Designing a minibinder against a Bacillales sporulation protein

The binder covers a mostly helical surface of the target that runs out to the end of its chain, where nonpolar side chains lie among asparagines, lysines and glutamates. The target is a sporulation protein from Bacillales, possibly a single domain of it. All structures and binding outcomes here are computed predictions, not measurements.

Target sequence: MDKTLGYLREILSNYNDGHNEGRQIYHKLSEGNFTSEGDFVRHLNQKEINFLNKILPNEINYAKEEQDEKRAHELNEVFELLY

The starting minibinder, 92 residues long: STPEEEAEERRRRERGRAGFSISMAIQTAKSDEELRRRLDAIDAEQRKAGAADPELARQFPVGVDNLLNAFDTPYPEVVERFKARVAELANQ

Predicted starting complex, target first:
């Protein structure tokens, strides 16, 4: 799995309960064979894009607050491709 | 890489940078007017950075509308303004 997508899947594991899009994206990452974050983003529907646009800024900020600069960087690589 | 591929990559990165600024404005603004002013400022910065790139100018209202919807933004004047802007673009 692409390193960037590994970080994304990790945060999505916290959104499985009560978040249909979170479960859908998590399974897509786990079952898909995406070679890049660009490839992955091209396979998202609009509801999944909206969900990621909602959670990623908060997860990036949280990673920065914990001084996890690698996580913040990798999640931002996905976010730059969405909006 | 081709010039077209490089231009598309630059547009994506500029959009992503703006998207983060927009999302932070949405999450922290304390009023409809404050959000409007901050979004106008981000637009102005994007226009300077994009230097007459018409595709970036067209993408900005669509990107803002997407993020306003994603956050269920509680400021109706801004929400309706960008919804109207997107509808106008769809008729062009």
């Amino acid at each position: 799995m692409d390193k960037t997508l590994g970080y994304l899947r990790e945060i999505l594991s916290n959104y499985n309960d009560g978040h249909n899009e979170g479960r859908q994206i998590y399974h897509k990452l786990s079952e898909g064979n995406f070679t890049s974050e660009g490839d992955f983003v091209r396979h998202l529907n609009q509801k999944e894009i909206n969900f990621l646009n909602k959670i990623l800024p908060n997860e990036i900020n949280y990673a920065k607050e914990e001084q996890d600069e690698k996580r913040a960087h990798e999640l931002n690589e996905v976010f730059e491709l969405l909006y | 890489s081709t010039p077209e591929e490089e231009a598309e990559e630059r547009r994506r990165r500029e959009r992503g940078r703006a998207g983060f600024s927009i999302s932070m404005a949405i999450q922290t603004a304390k009023s409809d007017e404050e959000l409007r002013r901050r979004l106008d400022a981000i637009d102005a910065e994007q226009r300077k950075a994009g230097a007459a790139d018409p595709e970036l100018a067209r993408q900005f209202p669509v990107g803002v509308d997407n993020l306003l919807n994603a956050f269920d933004t509680p400021y109706p004047e801004v929400v309706e303004r960008f919804k109207a802007r997107v509808a106008e673009l769809a008729n062009q």

Each variant is made from the running best and compared with it, and its swaps carry forward only if it ranks better.

The first variant combines E14T and R15K in binder helix 1 with E33D in helix 2. The starting design has no reliable placement on the target, so the old contacts are unknown. The ranking is about the same, and the placement stays uncertain.

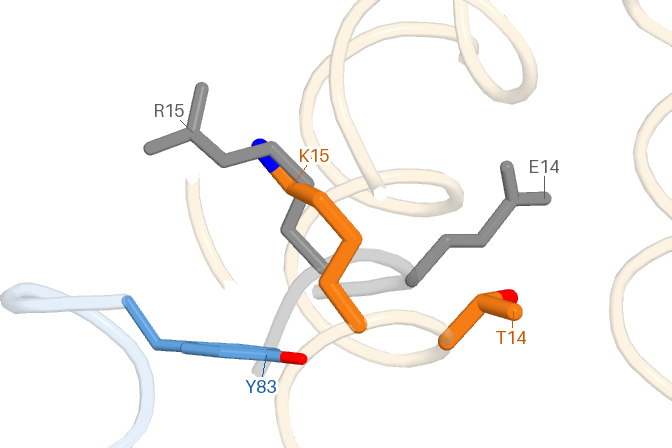
R15K and E14T are shown with target Y83, with old side chains gray, new ones orange and target residues blue. These views use one predicted model apiece and draw its polar contacts as dashes; the discussion ignores those that don't recur across predictions.

N66Q and N69A replace two helix 3 asparagines, whose contacts are also unknown. This variant ranks better and becomes the running best. A defined pose emerges, with Q66 resting on target I49 and hydrogen-bonding to the backbone of target L82, while A69 has no lasting contact. Glutamine's extra reach may help, though neither swap is tested alone.

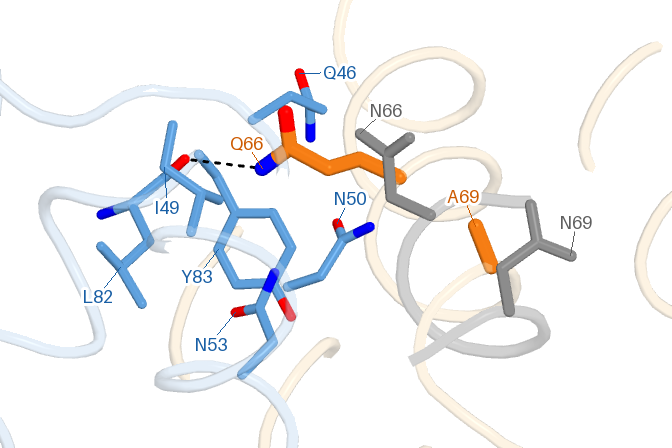
N66Q and N69A are shown with target I49, N50, N53 and L82.

F20R replaces a helix 1 ring that lies against target P57, I60 and F79. The variant is expected to be a far weaker binder. It no longer docks reliably, which suggests that this design depends on the ring to cover the nonpolar patch.

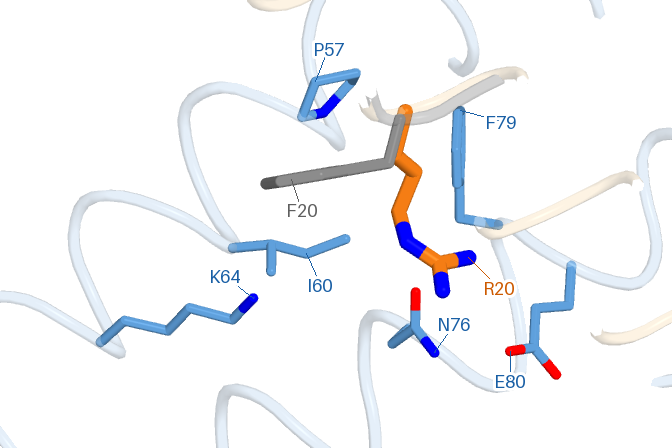
F20R is overlaid on the earlier pose beside target P57, I60 and F79.

F20T changes the same ring, together with G63K at a helix 3 glycine that grazes target Y83. The pair ranks worse. T20 only brushes target N76, while K63 lies on target Y83 and hydrogen-bonds to target N53 and the L82 backbone. Binder A70 and F71 gain contacts, but binder R12 loses target E80 and binder M24 loses target P57. The gains seemingly cannot offset a loosened helix 1.

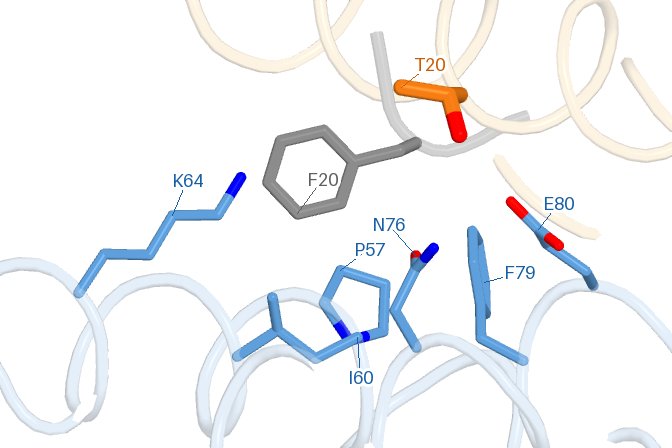
F20T is shown with target P57, I60, N76 and F79.

Q27D alters a helix 1 glutamine that hydrogen-bonds to target N58. It ranks far worse, with no settled pose. Aspartate is shorter and cannot donate a hydrogen bond, so it probably fails to keep that link.

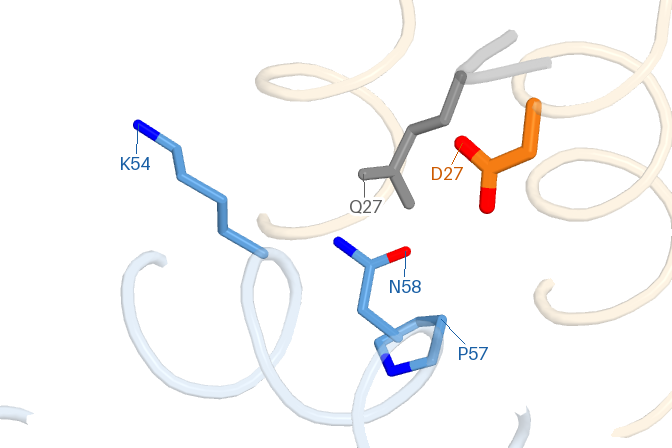
Q27D is overlaid on the earlier pose beside target K54, P57 and N58.

M24D, Q27E and L67K come together. In helix 1, M24 touches target P57 and N61 and Q27 bonds to target N58; in helix 3, L67 meets target N53 and Y83. A far weaker binder is expected. The pose becomes uncertain, plausibly because burying new charges is costly.

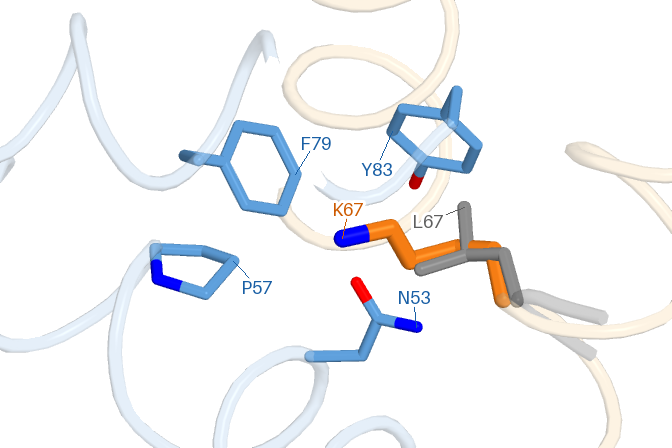
L67K is overlaid on the earlier pose beside target N53 and Y83.

R15K alone changes an arginine that skims target Y83. The ranking hardly moves. Lysine makes the same marginal contact, as suits a conservative swap at the rim.

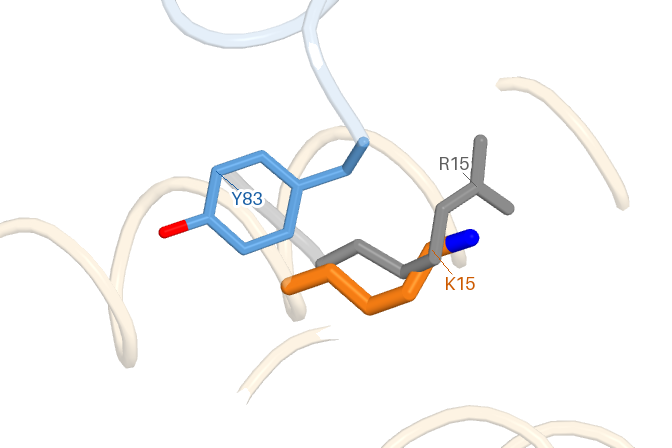
R15K is shown with target Y83.

M24N and Q66E change the methionine on target P57 and N61 and the glutamine on target I49 and L82. The variant ranks far worse and cannot be placed reliably. Asparagine offers less nonpolar surface, and glutamate cannot donate a hydrogen bond to a backbone carbonyl; either could be responsible.

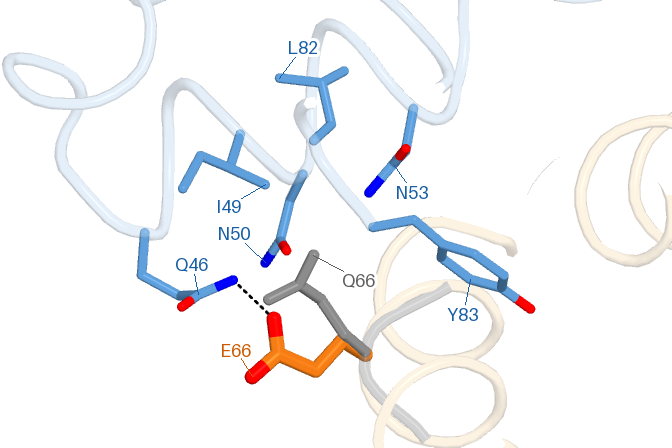
Q66E is shown with target I49, L82 and Y83.

M24N is next paired with R12N, at a helix 1 arginine that forms salt bridges with target E77 and E80 and touches target L81. This is expected to be a much weaker binder, and no clear pose remains. Both variants containing M24N fare badly, which casts suspicion on that swap without isolating it.

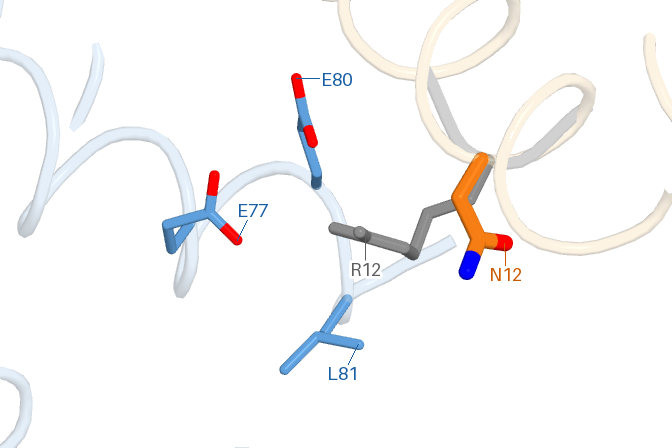
R12N is overlaid on the earlier pose beside target E77, E80 and L81.

G19F replaces a helix 1 glycine that scarcely reaches target F79 and Y83. The variant is expected to be a stronger binder and is carried forward. F19 presses against both rings, and binder Q66 now touches Y83 too. The added ring likely fills space that glycine leaves empty.

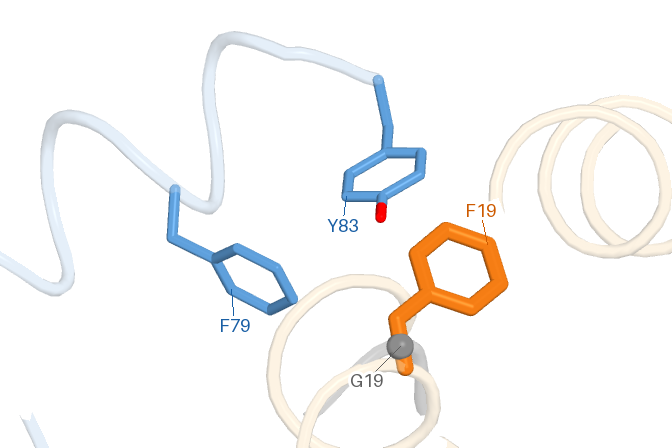
G19F is shown with target F79 and Y83.

R12K, R15Q and Q27N alter, respectively, a salt bridge to target E80, a glancing contact with target Y83 and the hydrogen bond to target N58. Together they rank far worse, leaving no dependable pose. Each side chain gets shorter, so lost reach is one possible cause.

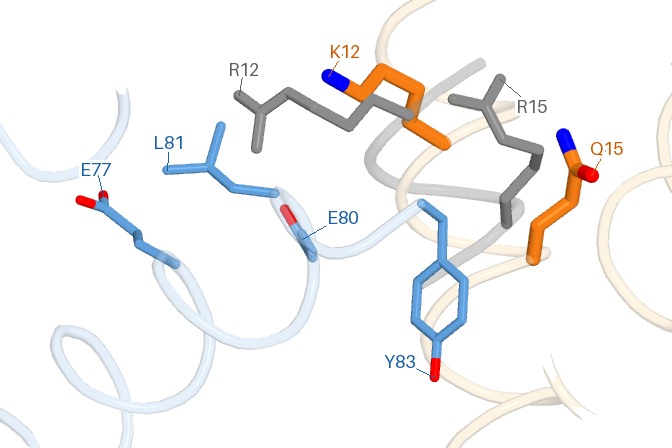
R12K and R15Q are shown with target E77, E80, L81 and Y83.

M24Y and A70V enlarge the methionine on target P57 and N61 and a helix 3 alanine on target N50. The result ranks far worse. Docking becomes uncertain, perhaps because one or both sites lack room.

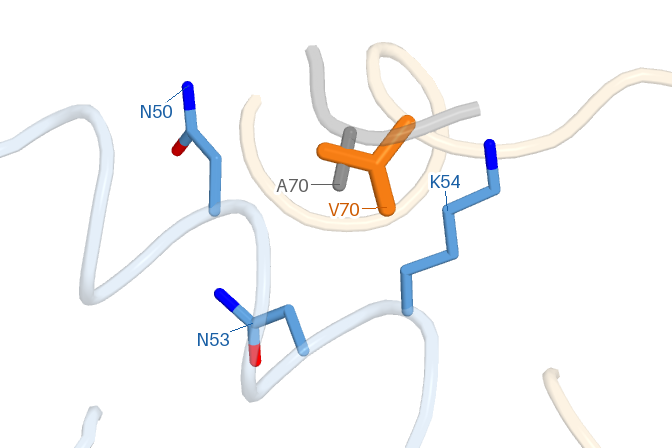
A70V is shown with target N50, N53 and K54.

F20R returns, now with binder F19 present and the old ring touching target P57 and I60. It ranks better and joins the running best. R20 lies along target I60 and F79 and hydrogen-bonds to target N76, despite the nearby positive charge of target K64. Binder M24 trades target N61 for N58, and binder Q27 gains a bond to the target K54 backbone. Presumably F19 now supplies the nonpolar anchor, freeing position 20 to carry a polar tip.

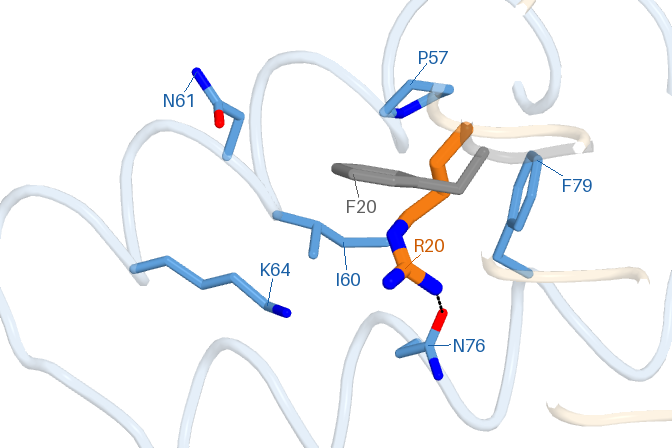
F20R is shown with target I60, K64, N76 and F79.

E6R and E14T replace helix 1 glutamates that have no persistent target contact. A stronger binder is expected, and both swaps are kept. The new residues make no steady contact either, so the interface does not explain the gain.

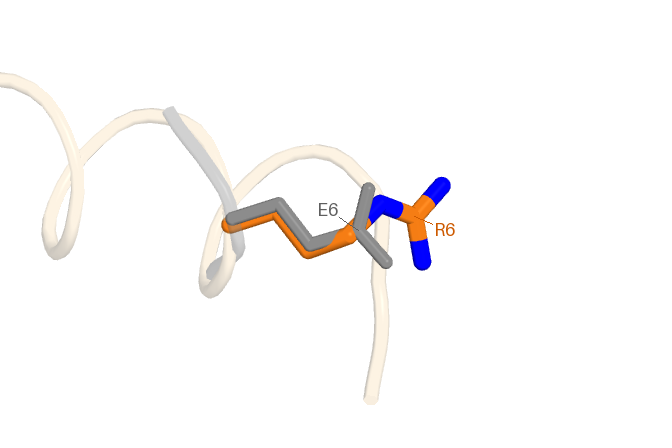
E6R is shown with no target residue near enough to draw.

R20H changes the arginine on target I60, F79 and N76. It ranks far worse. H20 touches target P57 and I60 and hydrogen-bonds to target N61 and the P57 backbone, while binder Q27 loses its bond to target K54. Histidine may be too short to reach N76 and too polar to stand in for phenylalanine.

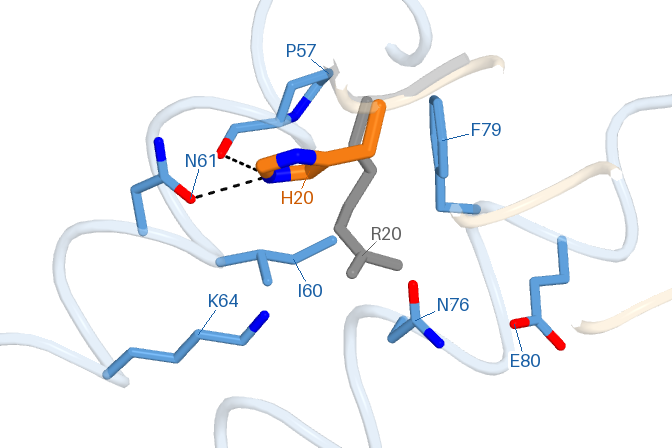
R20H is shown with target P57, I60, N61, N76 and F79.

L67M and F71Y alter the leucine on target N53 and Y83 and a loop phenylalanine on target K54. This variant is expected to be a far weaker binder. Its placement is unresolved; methionine's flexibility or tyrosine's hydroxyl might disturb the fit.

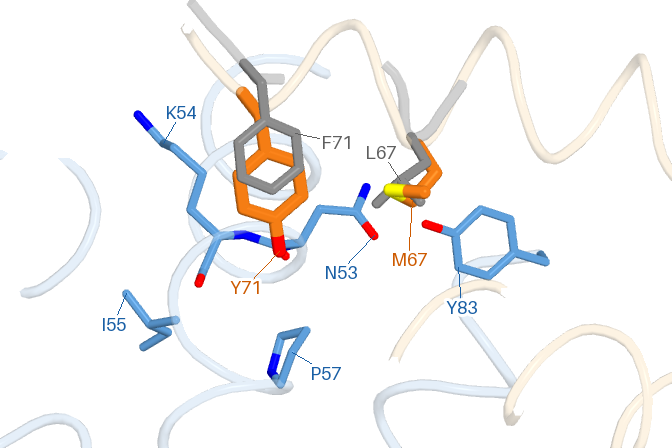
F71Y and L67M are overlaid on the earlier pose beside target N53, K54 and Y83.

R15K, at the edge of target Y83, is combined with D43L and A44D, helix 2 positions without steady target contacts. The combination ranks far worse. K15 settles on Y83, but the pose shifts and binder Q66 and L67 both lose that ring. Since R15K alone is neutral earlier, the helix 2 swaps may act indirectly, although neither engages the target.

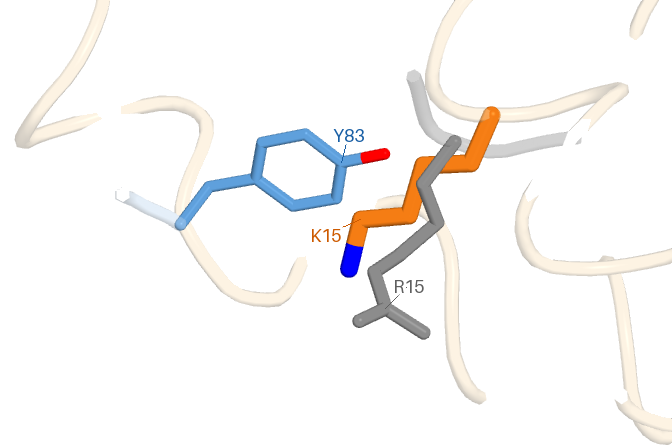
R15K is shown beside target Y83.

R15K comes again, with S23A at a helix 1 serine touching target P57 and Q46L at a helix 2 site with no regular contact. This variant ranks better and becomes the running best. K15 lies on target Y83 and hydrogen-bonds to its backbone, and A23 stays on P57. Binder R12, R13 and M24 gain contacts with target Y83, E80 and N61, respectively, though R12 loses its salt bridge and binder Q27 its backbone bond. Alanine may suit the nonpolar proline, but no single swap can take the credit.

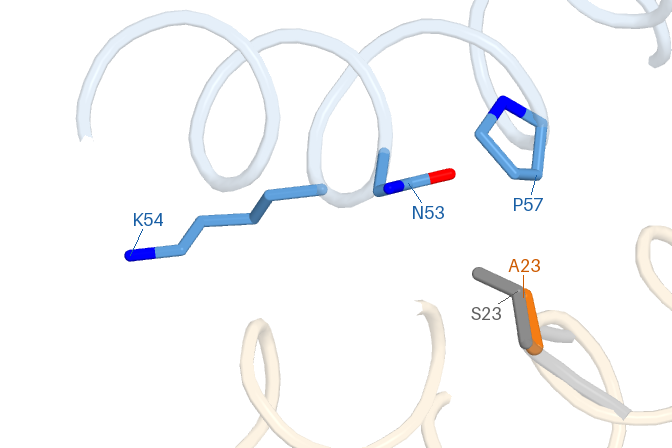
S23A is shown with target N53, K54 and P57.

R12F replaces the arginine now lying against target E80 and Y83. A much weaker binder is expected, with no trustworthy pose. Positive charge probably matters beside these target glutamates even without a salt bridge.

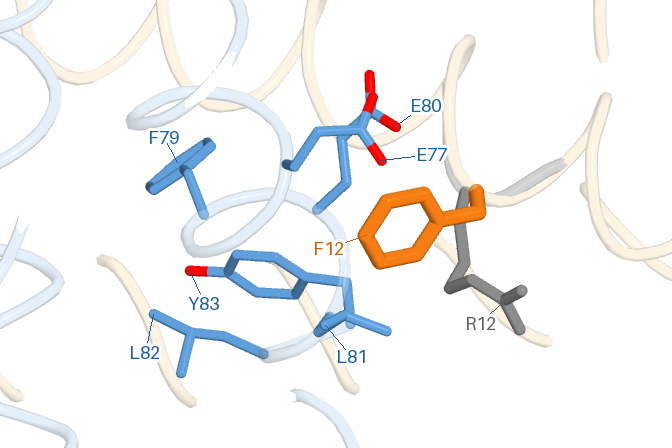
R12F is overlaid on the earlier pose beside target E77, E80 and Y83.

The overall best carries E6R, E14T, R15K, G19F, F20R, S23A, Q46L, N66Q and N69A. It ranks far better than the start, and its interface is predicted with confidence.

Final sequence: STPEERAEERRRRTKGRAFRSIAMAIQTAKSDEELRRRLDAIDAELRKAGAADPELARQFPVGVDQLLAAFDTPYPEVVERFKARVAELANQ

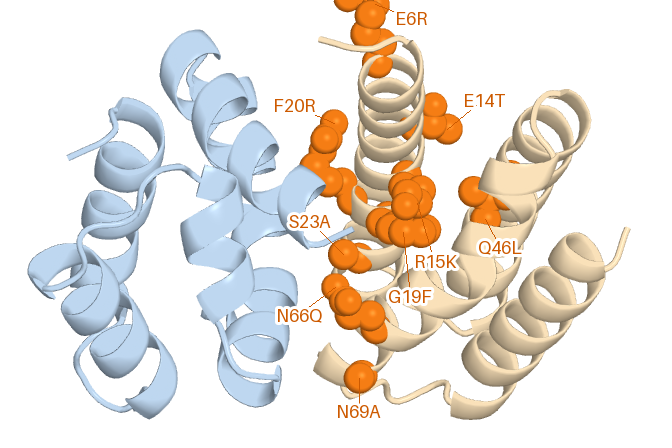
The final complex shows the target in pale blue and the binder in pale orange, with side chains that differ from the start as orange spheres.

The predictions favor a binder whose helices 1 and 3 cover the target's nonpolar residues and add hydrogen bonds around them. In helix 1, that means phenylalanine at 19 against target F79 and Y83 and, once that ring is present, arginine at 20 reaching across target I60 to N76. Alanine at 23 and methionine at 24 cover target P57, glutamine at 27 bonds to target N58, and arginine at 12 and lysine at 15 meet the target's end, around E80 and Y83. In helix 3 and the following loop, binder Q66 bonds to the target L82 backbone, while nonpolar L67, A70 and F71 lie along target N50, N53, K54 and Y83.

The predictions argue against phenylalanine at binder position 12, histidine at 20 and aspartate at 27. Less directly, since these swaps come in groups, they also disfavor polar or bulky replacements at 24, charge at 66 or 67, and added bulk at 70 or 71.